Researcher: The site on this PF08974 domain protein from Propionibacterium acidifaciens mixes greasy side chains with charged ones, so a binder has to bury nonpolar surface without stranding a charge away from water or a partner. The starting design is a helical minibinder of 68 residues.

The target sequence: MLISCFVAPDDEQAAQVIDWPSGPVEPAGDAEGQDAFPVVDTKIEPVVTLTKLAEILSGIPYDELAADKRISTLLAQKDEYEVLVLTVSDSVKAALAGASDEDLVRAAGPWSQIEEFHGLIDPDDLLEVMRELGLLARQAVDSGHSMYVWWCA

The starting binder: MDELEEILERKKEIYEKDKEKFEEMKEEVEEEEDEEEAYRKLQIALAYLIRSYANYSLFYSLYLKRRQ

Predicted starting complex, target first:
């Protein structure tokens, strides 16, 4: 199973990734030769855990963040839902992009304690993931682009 | 080690249950007359499946690292 968070200009271009066998890192078919989208590969669950991280970073309550219709909207699917392209909401993107490194350092402990991690994930390992996602989100904001998830079962 | 193995087994069971539920919902969507309600049910099942698979995959990786 592979999970890639990536940045694309809009939903139409993000949805095209459904046809790329290796996901957003390697354009294929009619898009062959196109530059790859910026990507972070991760094993971190990208809906509930990222929303809880966004709550920690922004102070916006989880229920408010999760009410956004763009929290994991299905843009495309293939092979009977074995491959998916999902949105990341603008508010989750903004929380990641707006966080300083000091904010990420402070968030690592609390994030490591969420129920989903069972106390088994080292906060320093999570901090590395947060820094990669923060950079990706800043690229999206700086370019006026959006964040997405490619999920291959 | 016994603790991690127990957590991994529970994550695997949740994943397998959510996968079965999602497959059920895919079949029910084809039979449902209310297309918006069918899509909503499928999205809910999918959200659970994404979460449970990512959790299982994470703890499986931790398990393998500790065996080294």
């Amino acid at each position: 199973m592979l999970i890639s968070c990536f940045v694309a200009p809009d939903d139409e271009q993000a949805a095209q990734v459904i046809d790329w066998p290796s996901g957003p890192v390697e354009p294929a078919g009619d898009a062959e030769g196109q530059d790859a989208f910026p990507v972070v590969d991760t094993k971190i669950e990208p809906v509930v855990t990222l929303t809880k991280l966004a709550e920690i970073l922004s102070g916006i309550p989880y229920d408010e963040l999760a009410a956004d219709k763009r929290i994991s909207t299905l843009l495309a699917q293939k092979d009977e839902y074995e491959v998916l392209v999902l949105t990341v909401s603008d508010s989750v993107k903004a929380a990641l992009a707006g966080a300083s490194d000091e904010d990420l350092v402070r968030a690592a402990g609390p994030w490591s304690q969420i129920e989903e991690f069972h106390g088994l994930i080292d906060p320093d390992d999570l901090l590395e993931v947060m820094r990669e996602l923060g950079l990706l989100a800043r690229q999206a904001v700086d370019s006026g682009h959006s964040m997405y998830v490619w999920w291959c079962a | 080690m016994d603790e991690l193995e127990e957590i991994l087994e529970r994550k695997k069971e949740i994943y397998e249950k959510d996968k079965e539920k999602f497959e059920e919902m895919k079949e029910e969507v084809e039979e449902e007359e209310d297309e918006e309600e069918a899509y909503r049910k499928l999205q809910i099942a999918l959200a659970y499946l994404i979460r449970s698979y990512a959790n299982y995959s994470l703890f499986y990786s931790l398990y393998l690292k500790r065996r080294q």

What kind of evidence do we have?

Modeller: Every structure and binding outcome here comes from computation, not measurement. Each variant is built on the running best and compared with it.

Researcher: What does F59Y, in the binder's second helix, do?

Modeller: It is predicted to bind more weakly, so Phe59 stays. Tyrosine adds a hydroxyl to the ring, but neither this variant nor the starting design has a reliable placement on the target, so no contact can explain the loss.

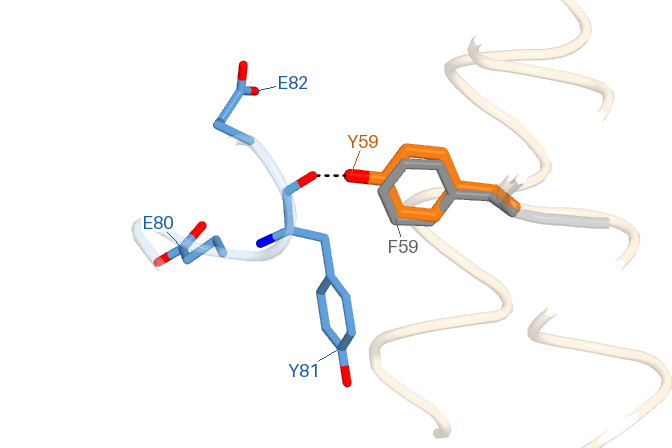
F59Y with the old binder laid onto the new pose, showing the old side chain in gray, the new one in orange, and target residues Glu80, Tyr81 and Glu82 in blue. In every panel, a dashed line is a polar contact in that particular model; the text follows the consensus of the predictions, so the two can differ.

Researcher: And S57E, in the same helix?

Modeller: The score is essentially unchanged, and the starting design remains the running best. A small hydroxyl gives way to a longer, negatively charged side chain, with the binding geometry still unresolved.

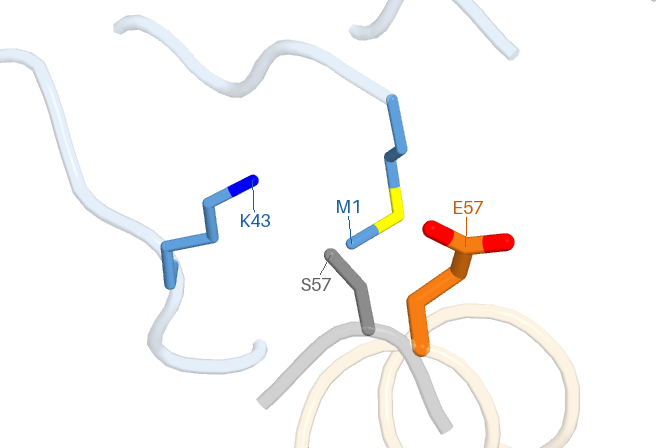
S57E, shown with target residues Met1 and Lys43.

Researcher: What about K26R in the first helix, together with L46W, R51K and A54L in the second?

Modeller: That is a predicted loss, and none is kept. The set exchanges basic residues and enlarges nonpolar ones. With no trustworthy pose and everything changed at once, the loss cannot be assigned to any one substitution.

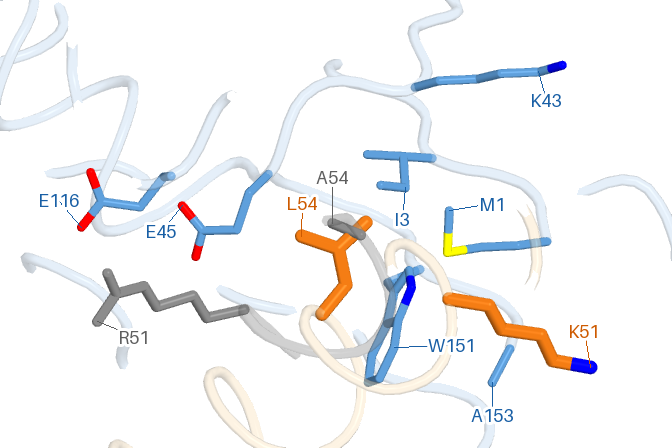
A54L and R51K, with target residues including Met1, Glu45, Glu116 and Trp151.

Researcher: How does R51Q fare alone?

Modeller: It is expected to hurt, so Arg51 stays. Removing a positive charge could be unfavorable against so acidic a target, but that is an inference from composition, since the binder's position is still uncertain.

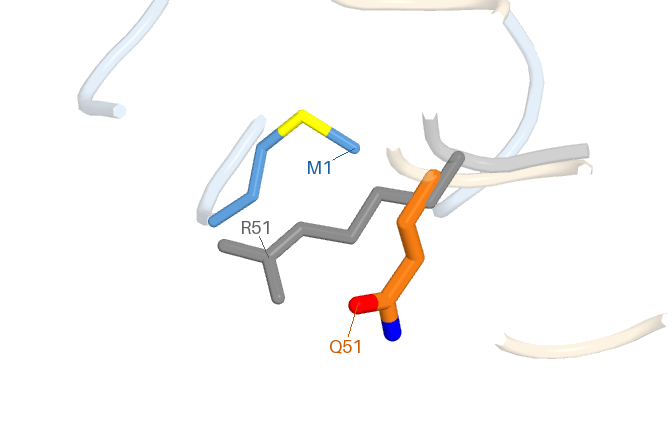
R51Q and target Met1, with the old binder laid onto the new pose.

Researcher: What does R10Q do in the first helix?

Modeller: The modelled interaction gets stronger, and this becomes the running best. The binder now settles into a credible pose, in which Gln10 only grazes His118 in a target loop. So faint a contact hardly explains the gain. Removing the long, charged arginine may matter more than adding glutamine.

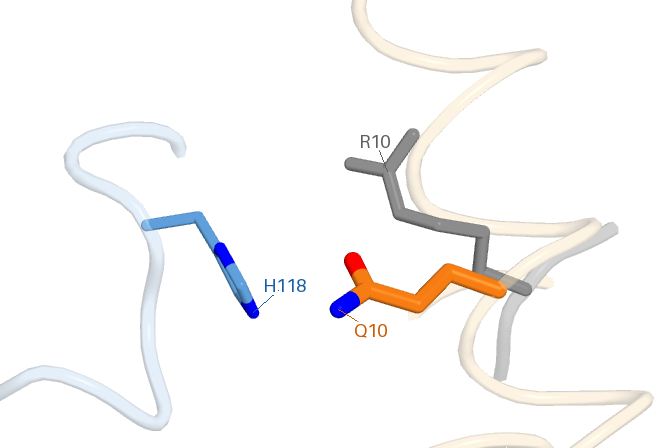
R10Q beside target His118.

Researcher: And if that position becomes nonpolar, with Q10I?

Modeller: Predicted binding is about the same, so Gln10 stays. Isoleucine makes no lasting contact with the target, and losing the brush with His118 has no evident cost. That fits the idea that the earlier benefit came from removing arginine.

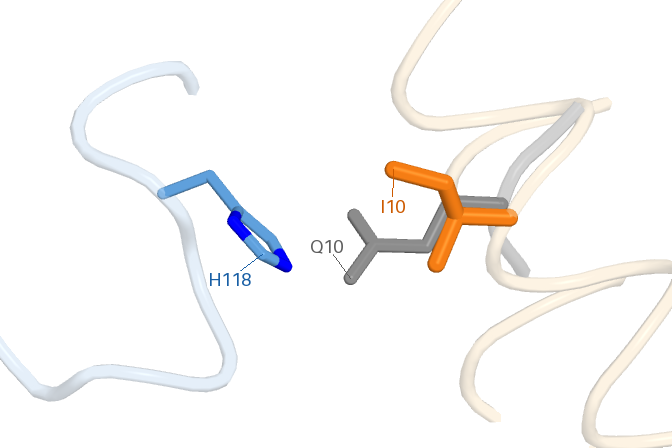
Q10I, with target His118.

Researcher: What happens with A54Y in the second helix?

Modeller: There is no clear change by the score, and it is not adopted. Ala54 lies against the target's Met1 and Glu45, and tyrosine also reaches Ile44. The pose shifts: binder Glu36 forms a salt bridge with target Lys69, while binder Arg51 and Leu58 meet target Glu116 and Leu120, respectively. However, binder Ile7 and Lys11 let go of His118. The large ring seems to trade one set of contacts for another.

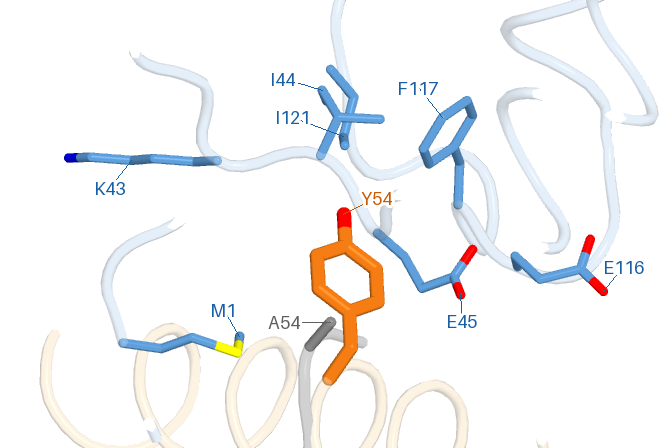
A54Y among target residues including Met1, Ile44 and Glu45.

Researcher: What about R51K by itself?

Modeller: The modelled interaction holds level, and Arg51 is retained. In this pose arginine rests on the target's Val48. Lysine does too, while also contacting Glu45 and forming a salt bridge with Glu116. Either basic residue seems acceptable, and the added bridge may only repay the cost of taking its charges partly out of water.

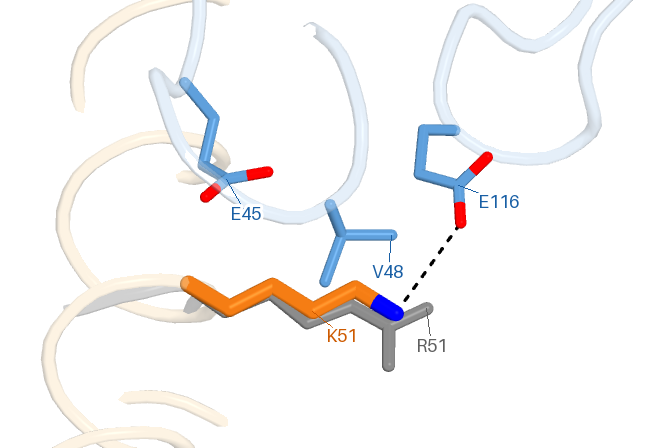
R51K with target Glu45, Val48 and Glu116.

Researcher: Back in the first helix, what does I7H do?

Modeller: The variant is inferior by the score and is dropped. Ile7 nestles against the target's His118 and Leu120, whereas with histidine the binder no longer has a dependable pose. A branched hydrocarbon probably suits this patch better than a flat, polar ring.

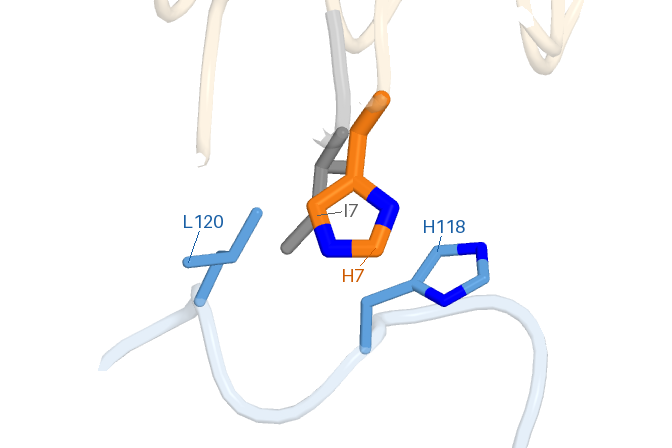
I7H with target His118 and Leu120.

Researcher: How does F59Y behave on the present running best?

Modeller: It is again a predicted loss, and Phe59 stays. Here the phenylalanine sits among the target's Phe117, His118, Leu120 and Ile121, and tyrosine leaves the binder's placement uncertain. In such a largely nonpolar cluster, the hydroxyl may lack room or a hydrogen-bonding partner.

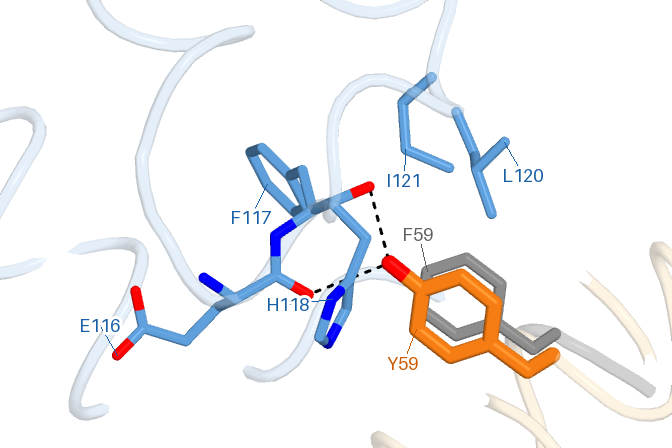
F59Y with target Glu116, Phe117, His118, Leu120 and Ile121.

Researcher: And Y53H, in the second helix?

Modeller: It is predicted to bind more tightly and becomes the running best. Tyrosine and histidine both lie against the target's Trp151 and its chain ends, Met1 and Ala153, so the contacts alone don't explain the gain. The smaller ring may fit more comfortably there.

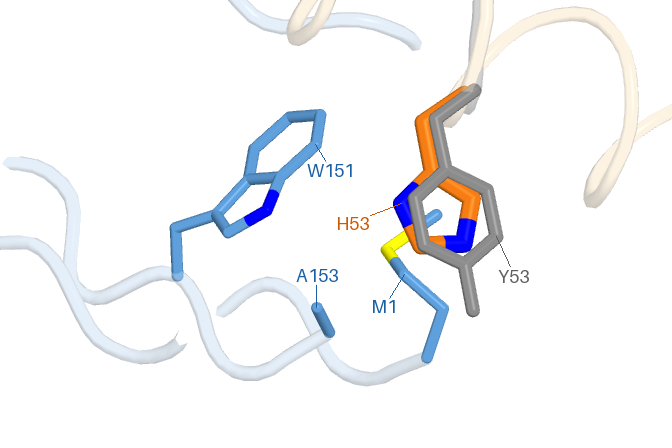
Y53H with target Met1, Trp151 and Ala153.

Researcher: What does reversing a charge with K11E do in the first helix?

Modeller: It is expected neither to help nor to hurt, so Lys11 stays. Lysine both leans on the target's His118 and hydrogen-bonds to it. Glutamate keeps only the hydrogen bond, while binder Asn55 gains one to the backbone of target Glu116. Histidine can donate or accept hydrogen bonds, which may be why either charge is tolerated.

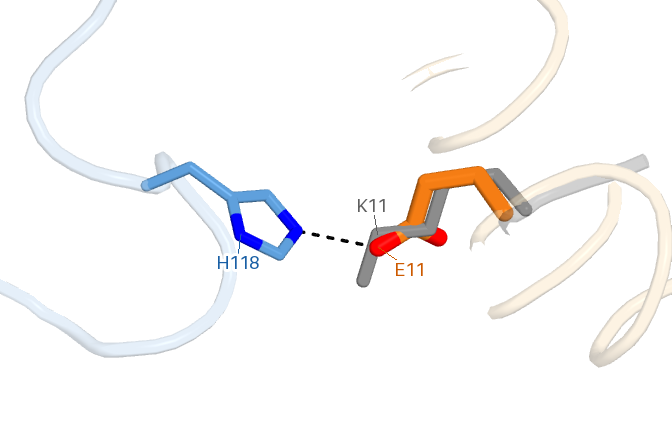
K11E beside target His118.

Researcher: What about N55L in the second helix?

Modeller: That is a large predicted gain, and it is carried forward. Asn55 only skims the target's Glu45, whereas leucine packs against both Glu45 and Glu116. Binder Leu4 also comes into contact with target Leu120. Glutamates have nonpolar stems beneath their charged tips, and leucine plausibly covers these without burying a polar amide. It also favors a helix more than asparagine does, which could contribute.

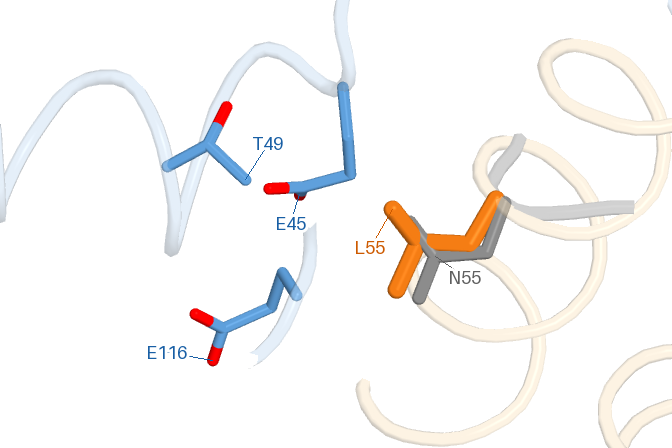
N55L with target Glu45, Thr49 and Glu116.

Researcher: How does L4K fare in the first helix?

Modeller: The modelled interaction gets weaker, so Leu4 is kept. Both residues touch the target's Leu120, leaving the loss unexplained by contacts. Lysine may bring its charge too close to a greasy surface, or support the binder's own fold less well.

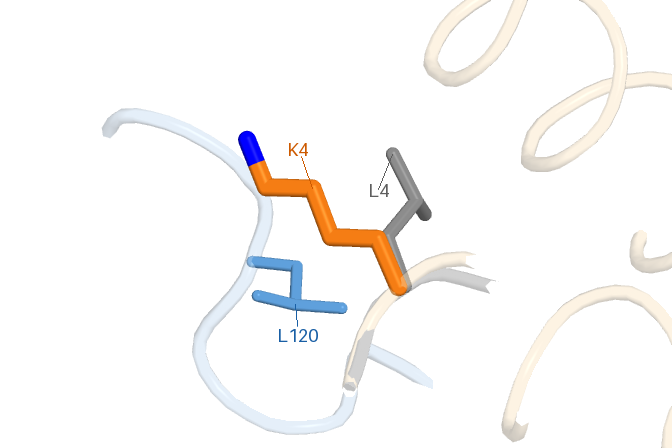
L4K beside target Leu120.

Researcher: And S57D, in the second helix?

Modeller: It is about equal by the score, and Ser57 stays. Aspartate preserves serine's contact with the target's Met1 and adds a salt bridge to target Lys43. Binder Ala54 also meets Met1, while Leu4 leaves target Leu120. A salt bridge often yields little when water can satisfy both partners, and that may be the case here.

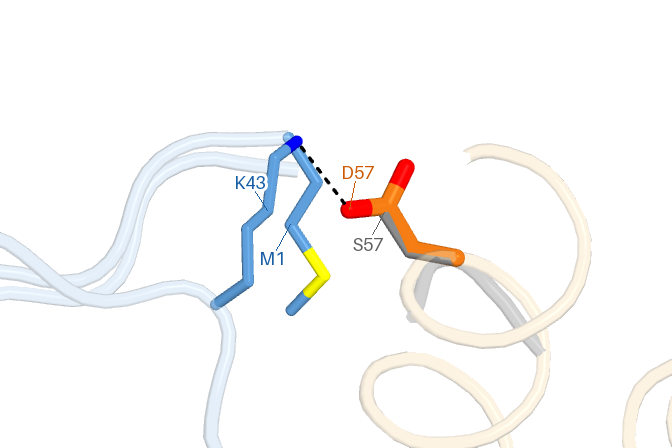
S57D with target Met1 and Lys43.

Researcher: What comes of E3K in the first helix, combined with Q43H, A47L and A54S in the second?

Modeller: Together they are expected to help, and all enter the running best. Glu3 only skirts the target's His118 and Leu120, but Lys3 hydrogen-bonds to the His118 backbone and rests on Leu120. Binder position 43 exchanges a faint touch on target Leu74 for a hydrogen bond from histidine to the Ser72 backbone. Leu47 grazes that same serine, where alanine had no regular contact. Ser54 stays against target Glu45 and adds a hydrogen bond to Trp151.

Meanwhile, binder Leu4 loses target Leu120, and binder Leu58 loses target Ile44. The new hydrogen bonds may outweigh that lost packing, but no single substitution can be credited.

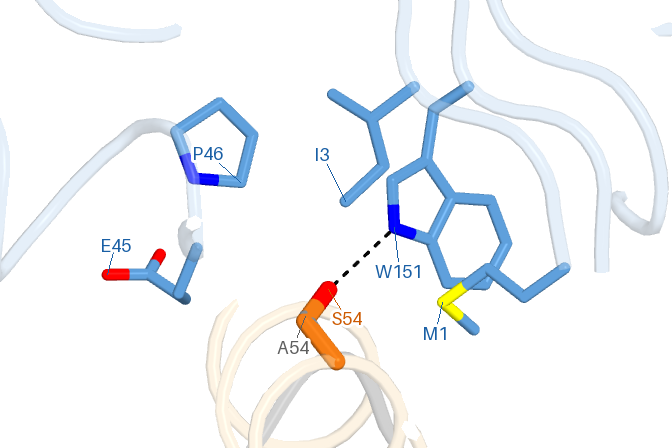
A54S among target residues including Glu45, Pro46 and Trp151.

Researcher: What about K26V in the first helix, with L46I, R51K and L55P in the second?

Modeller: That variant is predicted to bind much more weakly and is discarded. Val26 still touches the target's Tyr81 but cannot make lysine's salt bridge to Glu80. Ile46 keeps leucine's contacts with target Tyr81 and Leu84 and adds Leu74. Arg51 by now contacts target Glu45 and Val48 and forms a salt bridge with Glu116, whereas Lys51 retains only Val48. Pro55 gives up leucine's hold on Glu45 and Glu116.

Some packing appears elsewhere, but binder His43, Ile50 and Phe59 lose target Ser72, Leu86 and Ile121, respectively. Proline is a likely culprit because it interrupts a helix's backbone hydrogen bonds, though this variant does not isolate it.

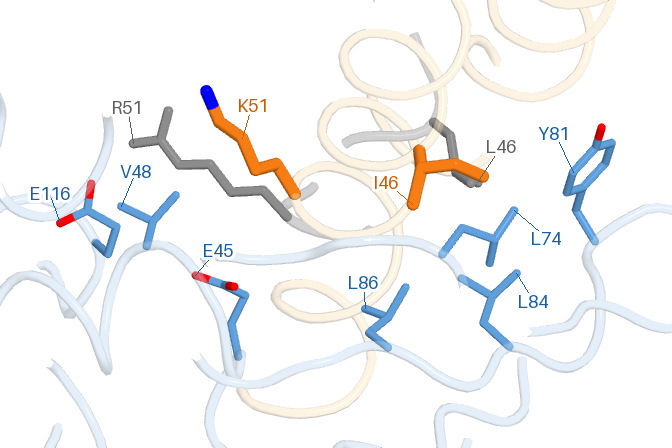
L46I and R51K, with target residues including Val48, Tyr81, Leu84 and Glu116.

Researcher: And K11P and K26R in the first helix, with Y39R and F59P in the second?

Modeller: The combination is far inferior by the score, and the running best stands. Pro11 loses lysine's hydrogen bond and only brushes the target's His118. Arg26 preserves the Glu80 salt bridge and Tyr81 contact. Binder position 39 moves from a light touch on target Tyr81 to one on Lys69. Of the target cluster around Phe59, proline keeps only Leu120.

The pose shifts, and although binder His43, Leu46 and Leu47 find new contacts, Lys3 and Ile7 come away from His118. Putting a proline in each helix while removing the aromatic ring probably undermines the grip on that loop, but the individual effects cannot be separated.

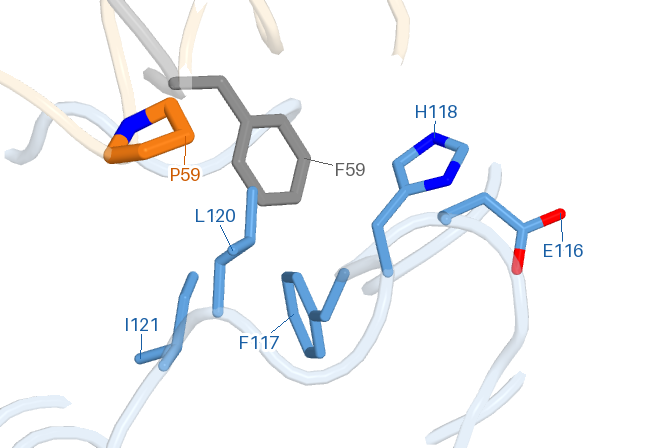
F59P with target Glu116, Phe117, His118, Leu120 and Ile121.

Researcher: What does S61E do in the second helix?

Modeller: Predicted binding is essentially unchanged, so Ser61 stays. Serine has no persistent target contact, while glutamate lies along the target's Lys43 and forms a salt bridge with it. As with S57D, pairing with this lysine brings no evident benefit.

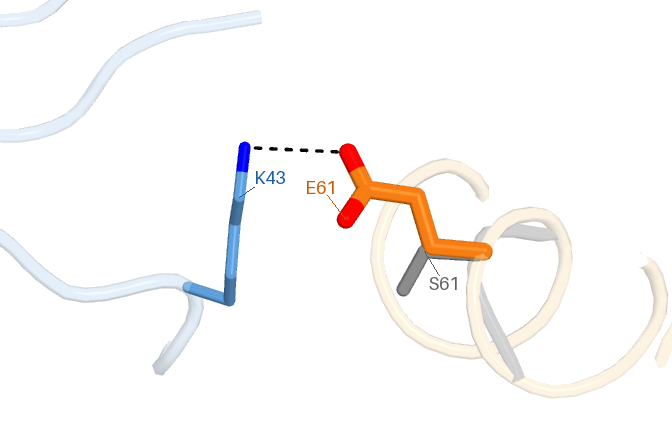
S61E beside target Lys43.

Researcher: Which design is best overall, then?

Modeller: The one carrying E3K, R10Q, Q43H, A47L, Y53H, A54S and N55L. It is predicted to bind far more tightly than the starting design, and its modelled interface is well defined.

Its sequence: MDKLEEILEQKKEIYEKDKEKFEEMKEEVEEEEDEEEAYRKLHIALLYLIRSHSLYSLFYSLYLKRRQ

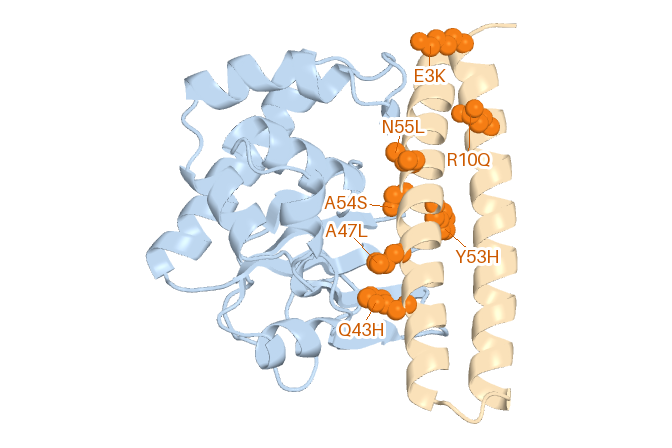
The whole final complex, with the target in pale blue, the binder in pale orange and side chains that differ from the start as orange spheres.

Researcher: So what does this target want from a binder?

Modeller: The predictions favor nonpolar packing on the target's Phe117 to Ile121 stretch, supplied by binder Ile7, Leu58 and Phe59. They also favor leucine at binder position 55 against target Glu45 and Glu116, the largest gain from a single substitution. At binder position 53, histidine is preferred to tyrosine beside target Trp151. Binder Phe22, Leu42, Leu46 and Ile50 cover the target's Tyr81, Leu84 and Leu86 region with hydrophobic side chains, though none was tested alone.

Around that packing, the favored design has basic residues at binder positions 26 and 51, paired with target Glu80 and Glu116. Binder Lys3 and Lys11 hydrogen-bond to target His118, binder His43 to target Ser72, and binder Ser54 to target Trp151. These bonds are not individually shown to be necessary, and glutamate serves about as well at position 11.

The predictions argue against arginine at binder position 10, histidine at 7, lysine at 4, tyrosine at 59 and, less certainly, glutamine at 51. Prolines within the helices look risky, although they appeared only in combinations. Extra bulk at binder position 54 and salt bridges to target Lys43 bring no predicted advantage, so an added contact is not enough by itself to make a design better.